Side-chain swaps in a nanobody against transcription factor MYB3-like

The target was transcription factor MYB3-like from Pentapetalae: MRKPCCDKEGTNKGAWSKQEDQKLIDYIHLHGEGCWRSLPKAAGLHRCGKSCRLRWINYLRPDIKRGNFAPDEEDLIIKLHALLGNRWSLIAGRLPGRTDNEVKNYWNSHIRRKLINMGIDPNNHKLYQTSPLLPHKFML

The starting nanobody, numbered sequentially along its chain, was: EVQLVESGGGVVQPGGSLRLSCVASRIPFVVLRMAWYRQTPGNQRDWLATIGILGSARYADSVKGRFTVSRDNAKNTVYLQMNSLRPEDTALYYCRDMLDDYWGQGTLVTVSS

In silico complex, binder last:
């Protein structure tokens, strides 16, 4: 998001309703965090992109709520990804009530970052510090 | 299969501290959710603490504030730091791989004067 919201027409002011929150959550869950400028129209929200971004970051992000996926679900996603790779429908099949899109989006928006911060390569689930850093010796 | 080996148990006076270790082998440790349990004779194993793959920890009320679980992914090890030990903490202590449901054989902790 490069520019502040400039759309004045049809935007709501004041507190976010539960219905507005759910529309934002559902859109981001399904499509990920995309361009904030275009998000309100695509999600059926009468809010500017800046308001949507601030609502998400400050009130709705799973890191703040921790309510989207439980720690047990996070661990199972990580374990299954290590065994199955990017086979999201197979992974979601082991998570009652979760769709493959939900699992994929949560992986890309939260779990990858957490693993990287811990020094774990999310593609192969190995510690980065155990990989050789010898470019002349390393051949594909 | 995962193999879990606990160590660090022993005899300690009330108010003392011990650090238990649990080393995992035969599977990448970084994909294990680990927990500590304890058992007294004739009773079920009681859950004490869980540490997730991402490092978040949860504790039973009976040990909260006294016990700390941690993990060292480079050493394939989970730890249980036990402080302010009481005679009622005397038990056989187990680690568990929560996702595959494997248990270690246990390490004995005795707290007595």
């Amino acid at each position: 998001m490069r520019k502040p919201c400039c759309d004045k027409e049809g935007t709501n002011k004041g507190a976010w309703s539960k219905q507005e929150d759910q529309k934002l959550i559902d859109y981001i869950h399904l499509h990920g965090e995309g361009c904030w400028r275009s998000l309100p129209k695509a999600a059926g929200l009468h809010r500017c992109g800046k308001s949507c971004r601030l609502r998400w970051i400050n009130y709705l992000r799973p890191d703040i709520k921790r309510g989207n996926f439980a720690p047990d679900e996070e661990d199972l996603i990580i374990k299954l990804h290590a065994l199955l790779g990017n086979r999201w429908s197979l992974i979601a099949g082991r998570l009652p009530g979760r769709t493959d899109n939900e699992v994929k989006n949560y992986w890309n928006s939260h779990i990858r970052r957490k693993l990287i911060n811990m020094g774990i390569d999310p593609n192969n689930h190995k510690l980065y510090q155990t990989s050789p850093l010898l470019p002349h010796k390393f051949m594909l | 299969e995962v193999q879990l080996v606990e160590s660090g148990g022993g005899v300690v006076q009330p108010g003392g501290s011990l650090r238990l270790s649990c080393v995992a082998s035969r599977i990448p440790f970084v994909v294990l959710r680990m927990a500590w349990y304890r058992q007294t004779p004739g009773n079920q194993r009681d859950w004490l603490a869980t540490i997730g793959i991402l490092g978040s920890a949860r504790y039973a009320d009976s040990v909260k504030g006294r016990f700390t679980v941690s993990r060292d992914n480079a050493k394939n090890t989970v730890y249980l730091q036990m402080n302010s030990l009481r005679p009622e903490d005397t038990a056989l202590y187990y680690c568990r791989d929560m996702l595959d449901d494997y248990w270690g054989q246990g390490t004995l902790v005795t707290v007595s004067s």

All structures and binding effects were computed rather than measured, and may be mistaken.

Trial 1. The binder bearing V30P was predicted to underperform the starting design by a wide margin. In CDR1, V30 had rested against the hydrophobic target loop residues I120 and L127. With proline, the binder could not be placed reliably on the target. Proline restricts the backbone and may have disturbed CDR1 in this sequence context. The starting design remained the running best.

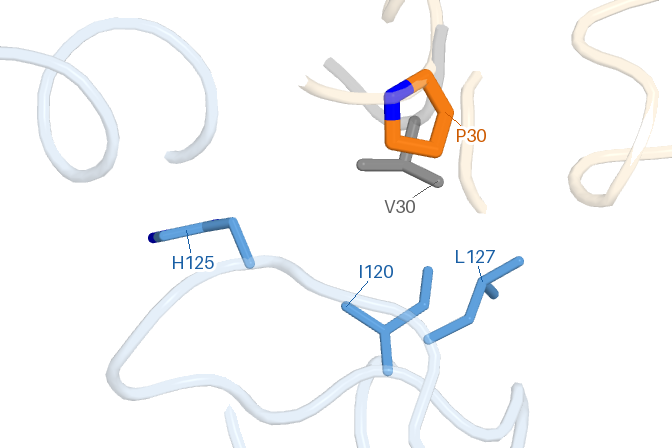
V30P is overlaid on the earlier design's pose, with the old side chain in gray, the new one in orange and target residues I120, H125 and L127 in blue. Only one of the repeated predictions is pictured each time, with dashes for its possible hydrogen bonds; the description keeps to bonds found in a majority of the models.

Trial 2. The main finding for D100E was that it weakened the predicted interaction with the target. D100 in CDR3 had formed a salt bridge with target K79, whereas the variant's binding geometry was uncertain. Glutamate keeps the charge but adds a methylene group, which suggested that reach mattered as well as charge. D100 was retained.

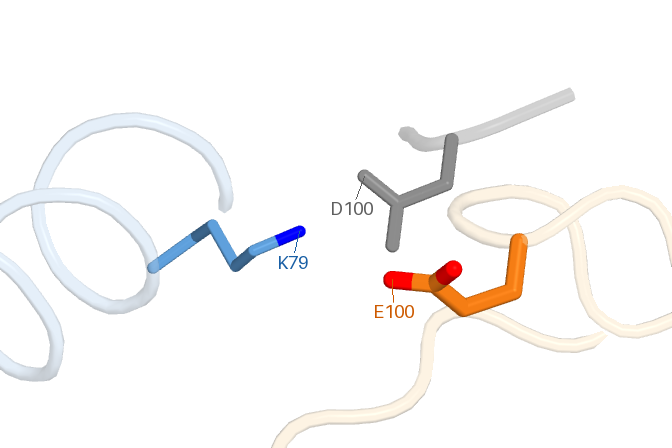
D100E is shown with target K79.

Trial 3. R33Y was modelled as a probable impairment. R33 in CDR1 had lain against target D72 and D75 and formed salt bridges with both. No dependable arrangement emerged for the tyrosine variant, plausibly because a neutral ring could not replace a positive charge beside this acidic stretch of helix. The swap was dropped.

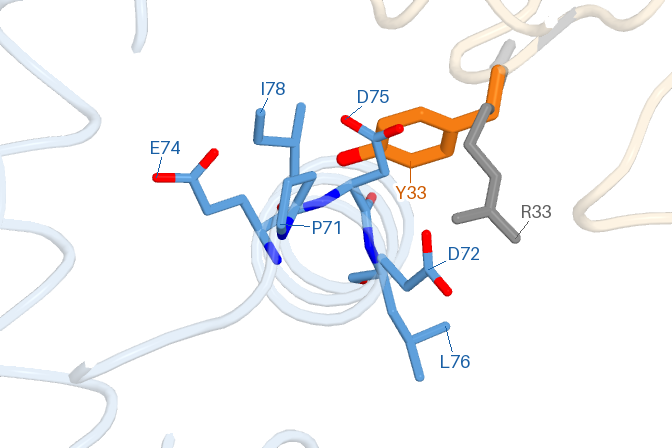
R33Y is overlaid on the earlier pose, with target P71, D72, E74, D75, L76 and I78.

Trial 4. The binder bearing S56Q was predicted to perform like the running best. S56 in CDR2 had only grazed target P71, and the longer glutamine made fuller contact with it. That added contact apparently contributed little, and serine was kept.

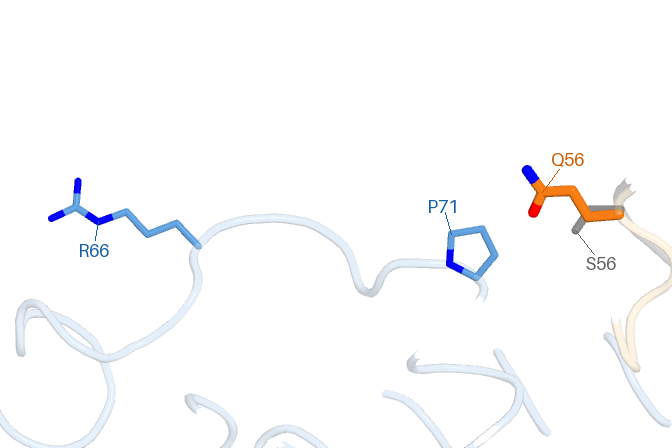
S56Q is shown with target R66 and P71.

Trial 5. Together, V30T/I53T/S56L greatly weakened the computed interaction. V30 had contacted target I120 and L127, and S56 had brushed target P71. I53 in CDR2 had sat against target D75 and I78, with a hydrogen bond from its backbone to D75. The variant had no reliable placement. The threonines brought hydroxyl groups to largely nonpolar contacts, a possible cause, although no single swap could be blamed. None was carried forward.

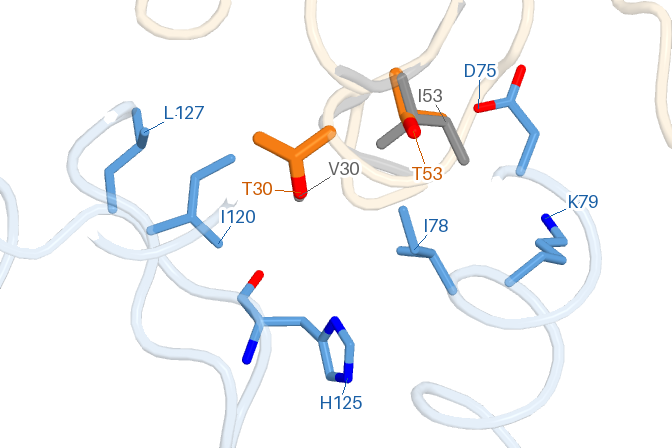
I53T and V30T are overlaid on the earlier pose, with target D75, I78, K79, I120, H125 and L127.

Trial 6. V30Q/V31E/L54Y was modelled as a probable impairment, and a large one. In CDR1, V30 had met target I120 and L127, and V31 had touched target K79. L54 in CDR2 had nestled among target E74, I78, K114, L115 and M118. How the variant would sit was unresolved. Polar replacements for the valines and a bulky ring in place of leucine could each have spoiled the fit, but their effects were not separated. The running best stood.

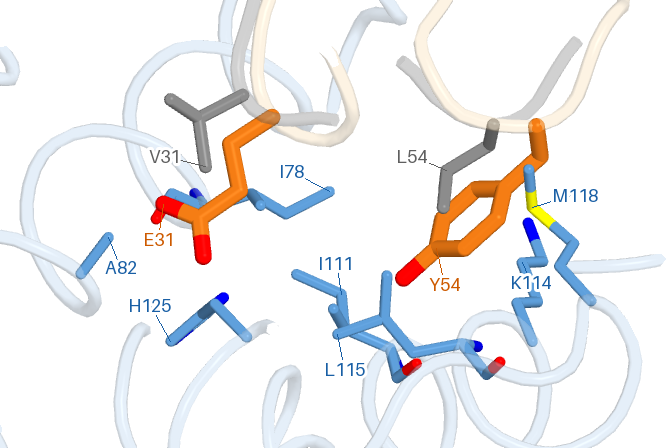
L54Y and V31E are overlaid on the earlier pose, with target I78, A82, I111, K114, L115, M118 and H125.

Trial 7. The binder bearing V31Y was predicted to fall far short of the running best. V31 had leaned on target K79, and the tyrosine variant yielded no trustworthy model of the complex. The space beside the target helix may have been too tight for an aromatic ring. Valine was retained.

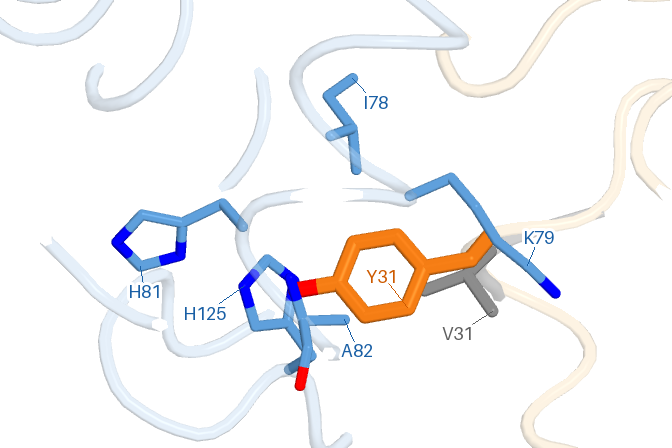
V31Y is overlaid on the earlier pose, with target I78, K79, H81, A82 and H125.

Trial 8. The main finding for P28N/V30P/M98E was that it greatly strengthened the predicted interaction. P28 in CDR1 had made no lasting contact, whereas N28 formed a hydrogen bond to the backbone of target H125. P30 kept valine's contacts with target I120 and L127, and binder V31 gained contact with target I78. Position 98 in CDR3 did not steadily engage the target as either methionine or glutamate. Since V30P alone had fared badly, its effect evidently depended on the accompanying swaps. The new hydrogen bond, or a loop reshaped by moving the proline, might explain the gain, though an indirect effect of E98 could not be excluded. This variant became the running best.

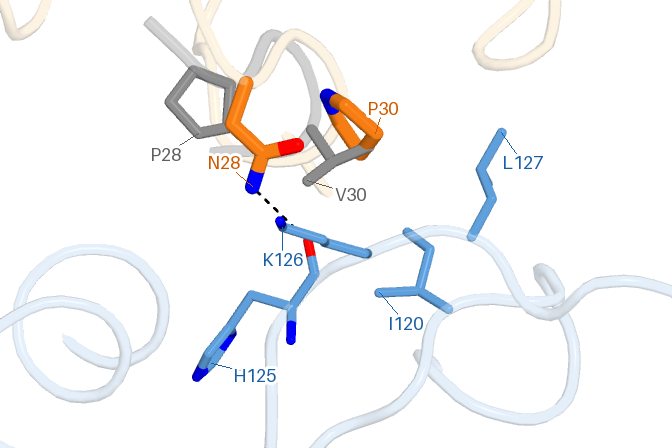
V30P and P28N are shown with target I120, H125, K126 and L127.

Trial 9. R33N/S56T/R58Q was computed to be a probable, severe impairment. In the running best, R33 formed salt bridges with target D72 and D75, R58 in CDR2 paired with target D72, and S56 lay at the edge of target P71. The variant could not be positioned with confidence. Removing both positive charges facing the acidic patch was the likeliest cause, consistent with R33Y, although the swaps were not isolated. All were discarded.

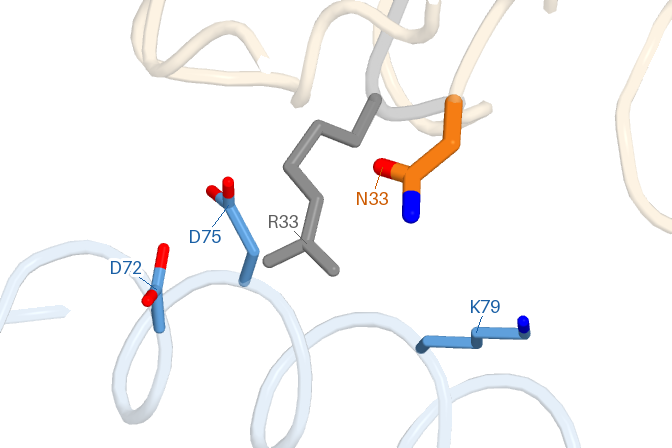
R33N is shown with target D72, D75 and K79.

Trial 10. The binder bearing V31I was predicted to outperform the running best. Isoleucine touched target I78 and H125 just as valine had, so the contact partners alone did not explain the gain. One extra carbon may have filled the space more snugly, where the much larger tyrosine had been poorly tolerated in the starting design. I31 was carried forward.

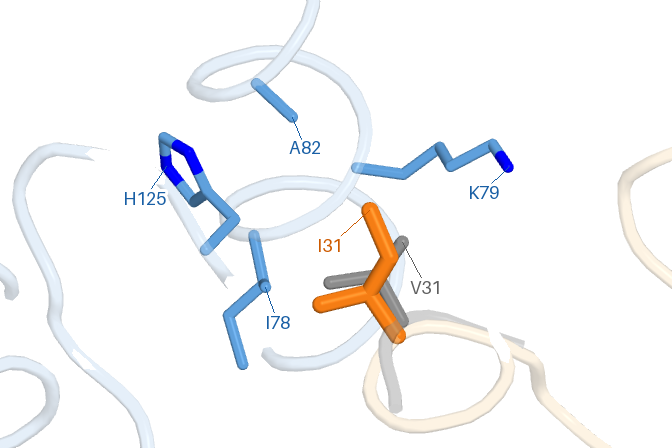
V31I is shown with target I78, K79, A82 and H125.

Trial 11. S56A left the predicted interaction essentially unchanged. Binder S56 now rested against target P71, and alanine did the same. The serine hydroxyl therefore seemed dispensable, but removing it offered no advantage, and the running best kept S56.

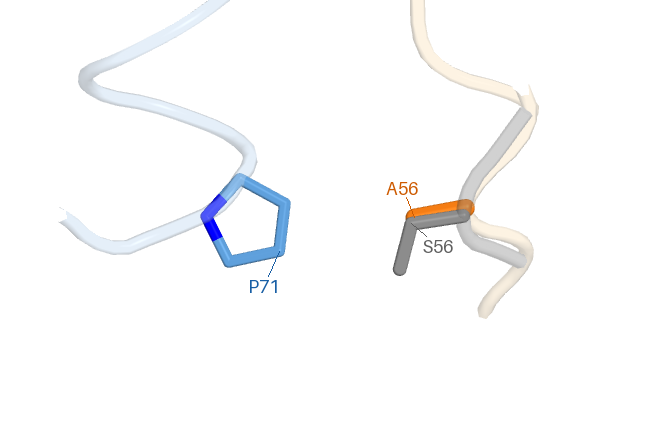
S56A is shown with target P71.

Trial 12. L54V was modelled as a probable impairment of large size. Binder L54 had reached target E74, I78, K114, L115 and M118, of which valine reached only K114. The contact between binder S56 and target P71 also disappeared. Valine is hydrophobic too, but it is shorter and branches nearer the backbone, so it presumably could not extend into the space between these helical segments. Leucine stayed.

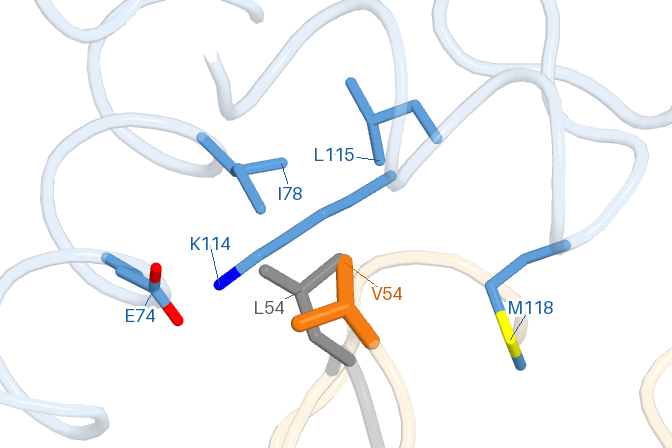
L54V is shown with target E74, I78, K114, L115 and M118.

Trial 13. The binder bearing I53L was expected to underperform the running best by a wide margin. I53 had fitted against target D75 and I78 while its backbone hydrogen-bonded to D75, and the leucine variant settled into no convincing pose. Because these side chains are isomers, the result pointed to shape: isoleucine's branch near the backbone may have supported both the packing and the hydrogen bond. The swap was not kept.

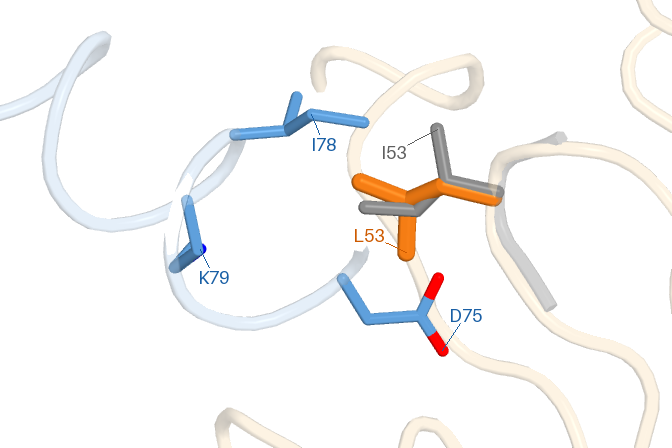
I53L is shown with target D75, I78 and K79.

Trial 14. The main finding for S56W was that it left the computed interaction about where it had been. Tryptophan preserved serine's contact with target P71, added contact with target D75, and formed hydrogen bonds to D75 and the P71 backbone. However, binder R33 lost its salt bridge with target D72, which may have cancelled those gains. Serine again remained.

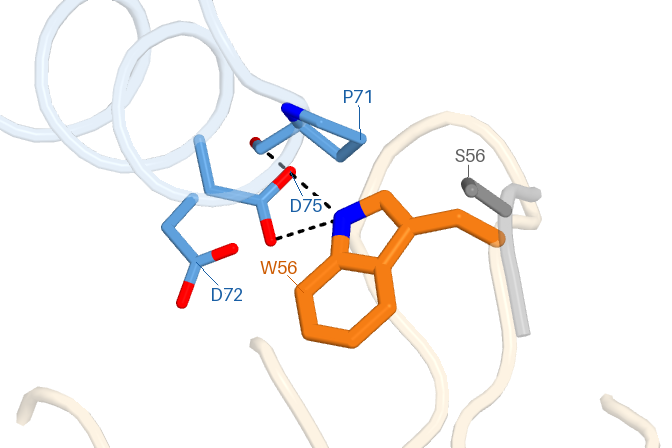
S56W is shown with target P71, D72 and D75.

Trial 15. P30L was modelled as a probable improvement. Leucine maintained proline's contacts with target I120 and L127 and also reached target K126. Binder I31 exchanged its contact with target I78 for K79 and A82, while the binder's framework residue N73 lost touch with target L127. A longer, more flexible hydrophobic residue probably covered the target loop better and let CDR1 resettle. The swap was adopted.

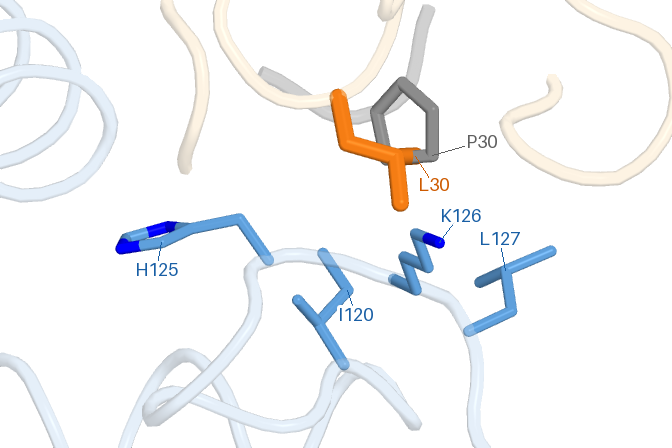
P30L is shown with target I120, H125, K126 and L127.

The best design overall came from trial 15. It carried P28N/V30L/V31I/M98E relative to the start, was predicted to bind far better, and had a confidently modelled interface.

Its sequence was: EVQLVESGGGVVQPGGSLRLSCVASRINFLILRMAWYRQTPGNQRDWLATIGILGSARYADSVKGRFTVSRDNAKNTVYLQMNSLRPEDTALYYCRDELDDYWGQGTLVTVSS

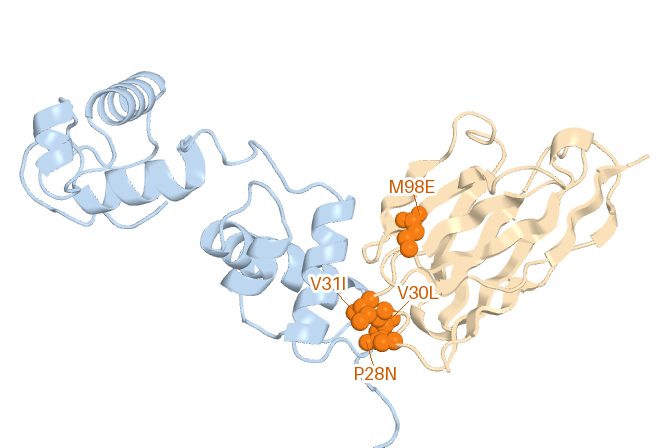
The whole final complex is shown with the target in pale blue, the binder in pale orange and the side chains that differ from the start as orange spheres.

Overall, the predictions favored a binder that combined complementary charges with closely fitted aliphatic side chains. Binder R33 and R58 supplied positive charge to the acidic patch at target D72 and D75. Binder D100 paired with target K79, where aspartate was preferred to glutamate, and binder L99, which was never varied, lay against target D75 and K79. In CDR2, the models favored isoleucine at 53 against target D75 and I78, and leucine at 54 among target E74, I78, K114 and L115. Even the conservative swaps I53L and L54V carried large predicted costs.

In CDR1, the predictions favored leucine at 30 against target I120, K126 and L127, and isoleucine at 31 against target K79, A82 and H125. Binder N28 added a hydrogen bond to the target H125 backbone, although its benefit, like any from binder E98, was seen only in combination. Binder position 56 tolerated small, polar and aromatic residues without gain. The models argued against removing the binder's interface arginines, placing tyrosine at 31 or introducing V30P alone and, less certainly because the swaps came in groups, against more polar residues at binder positions 30, 31, 53 and 54.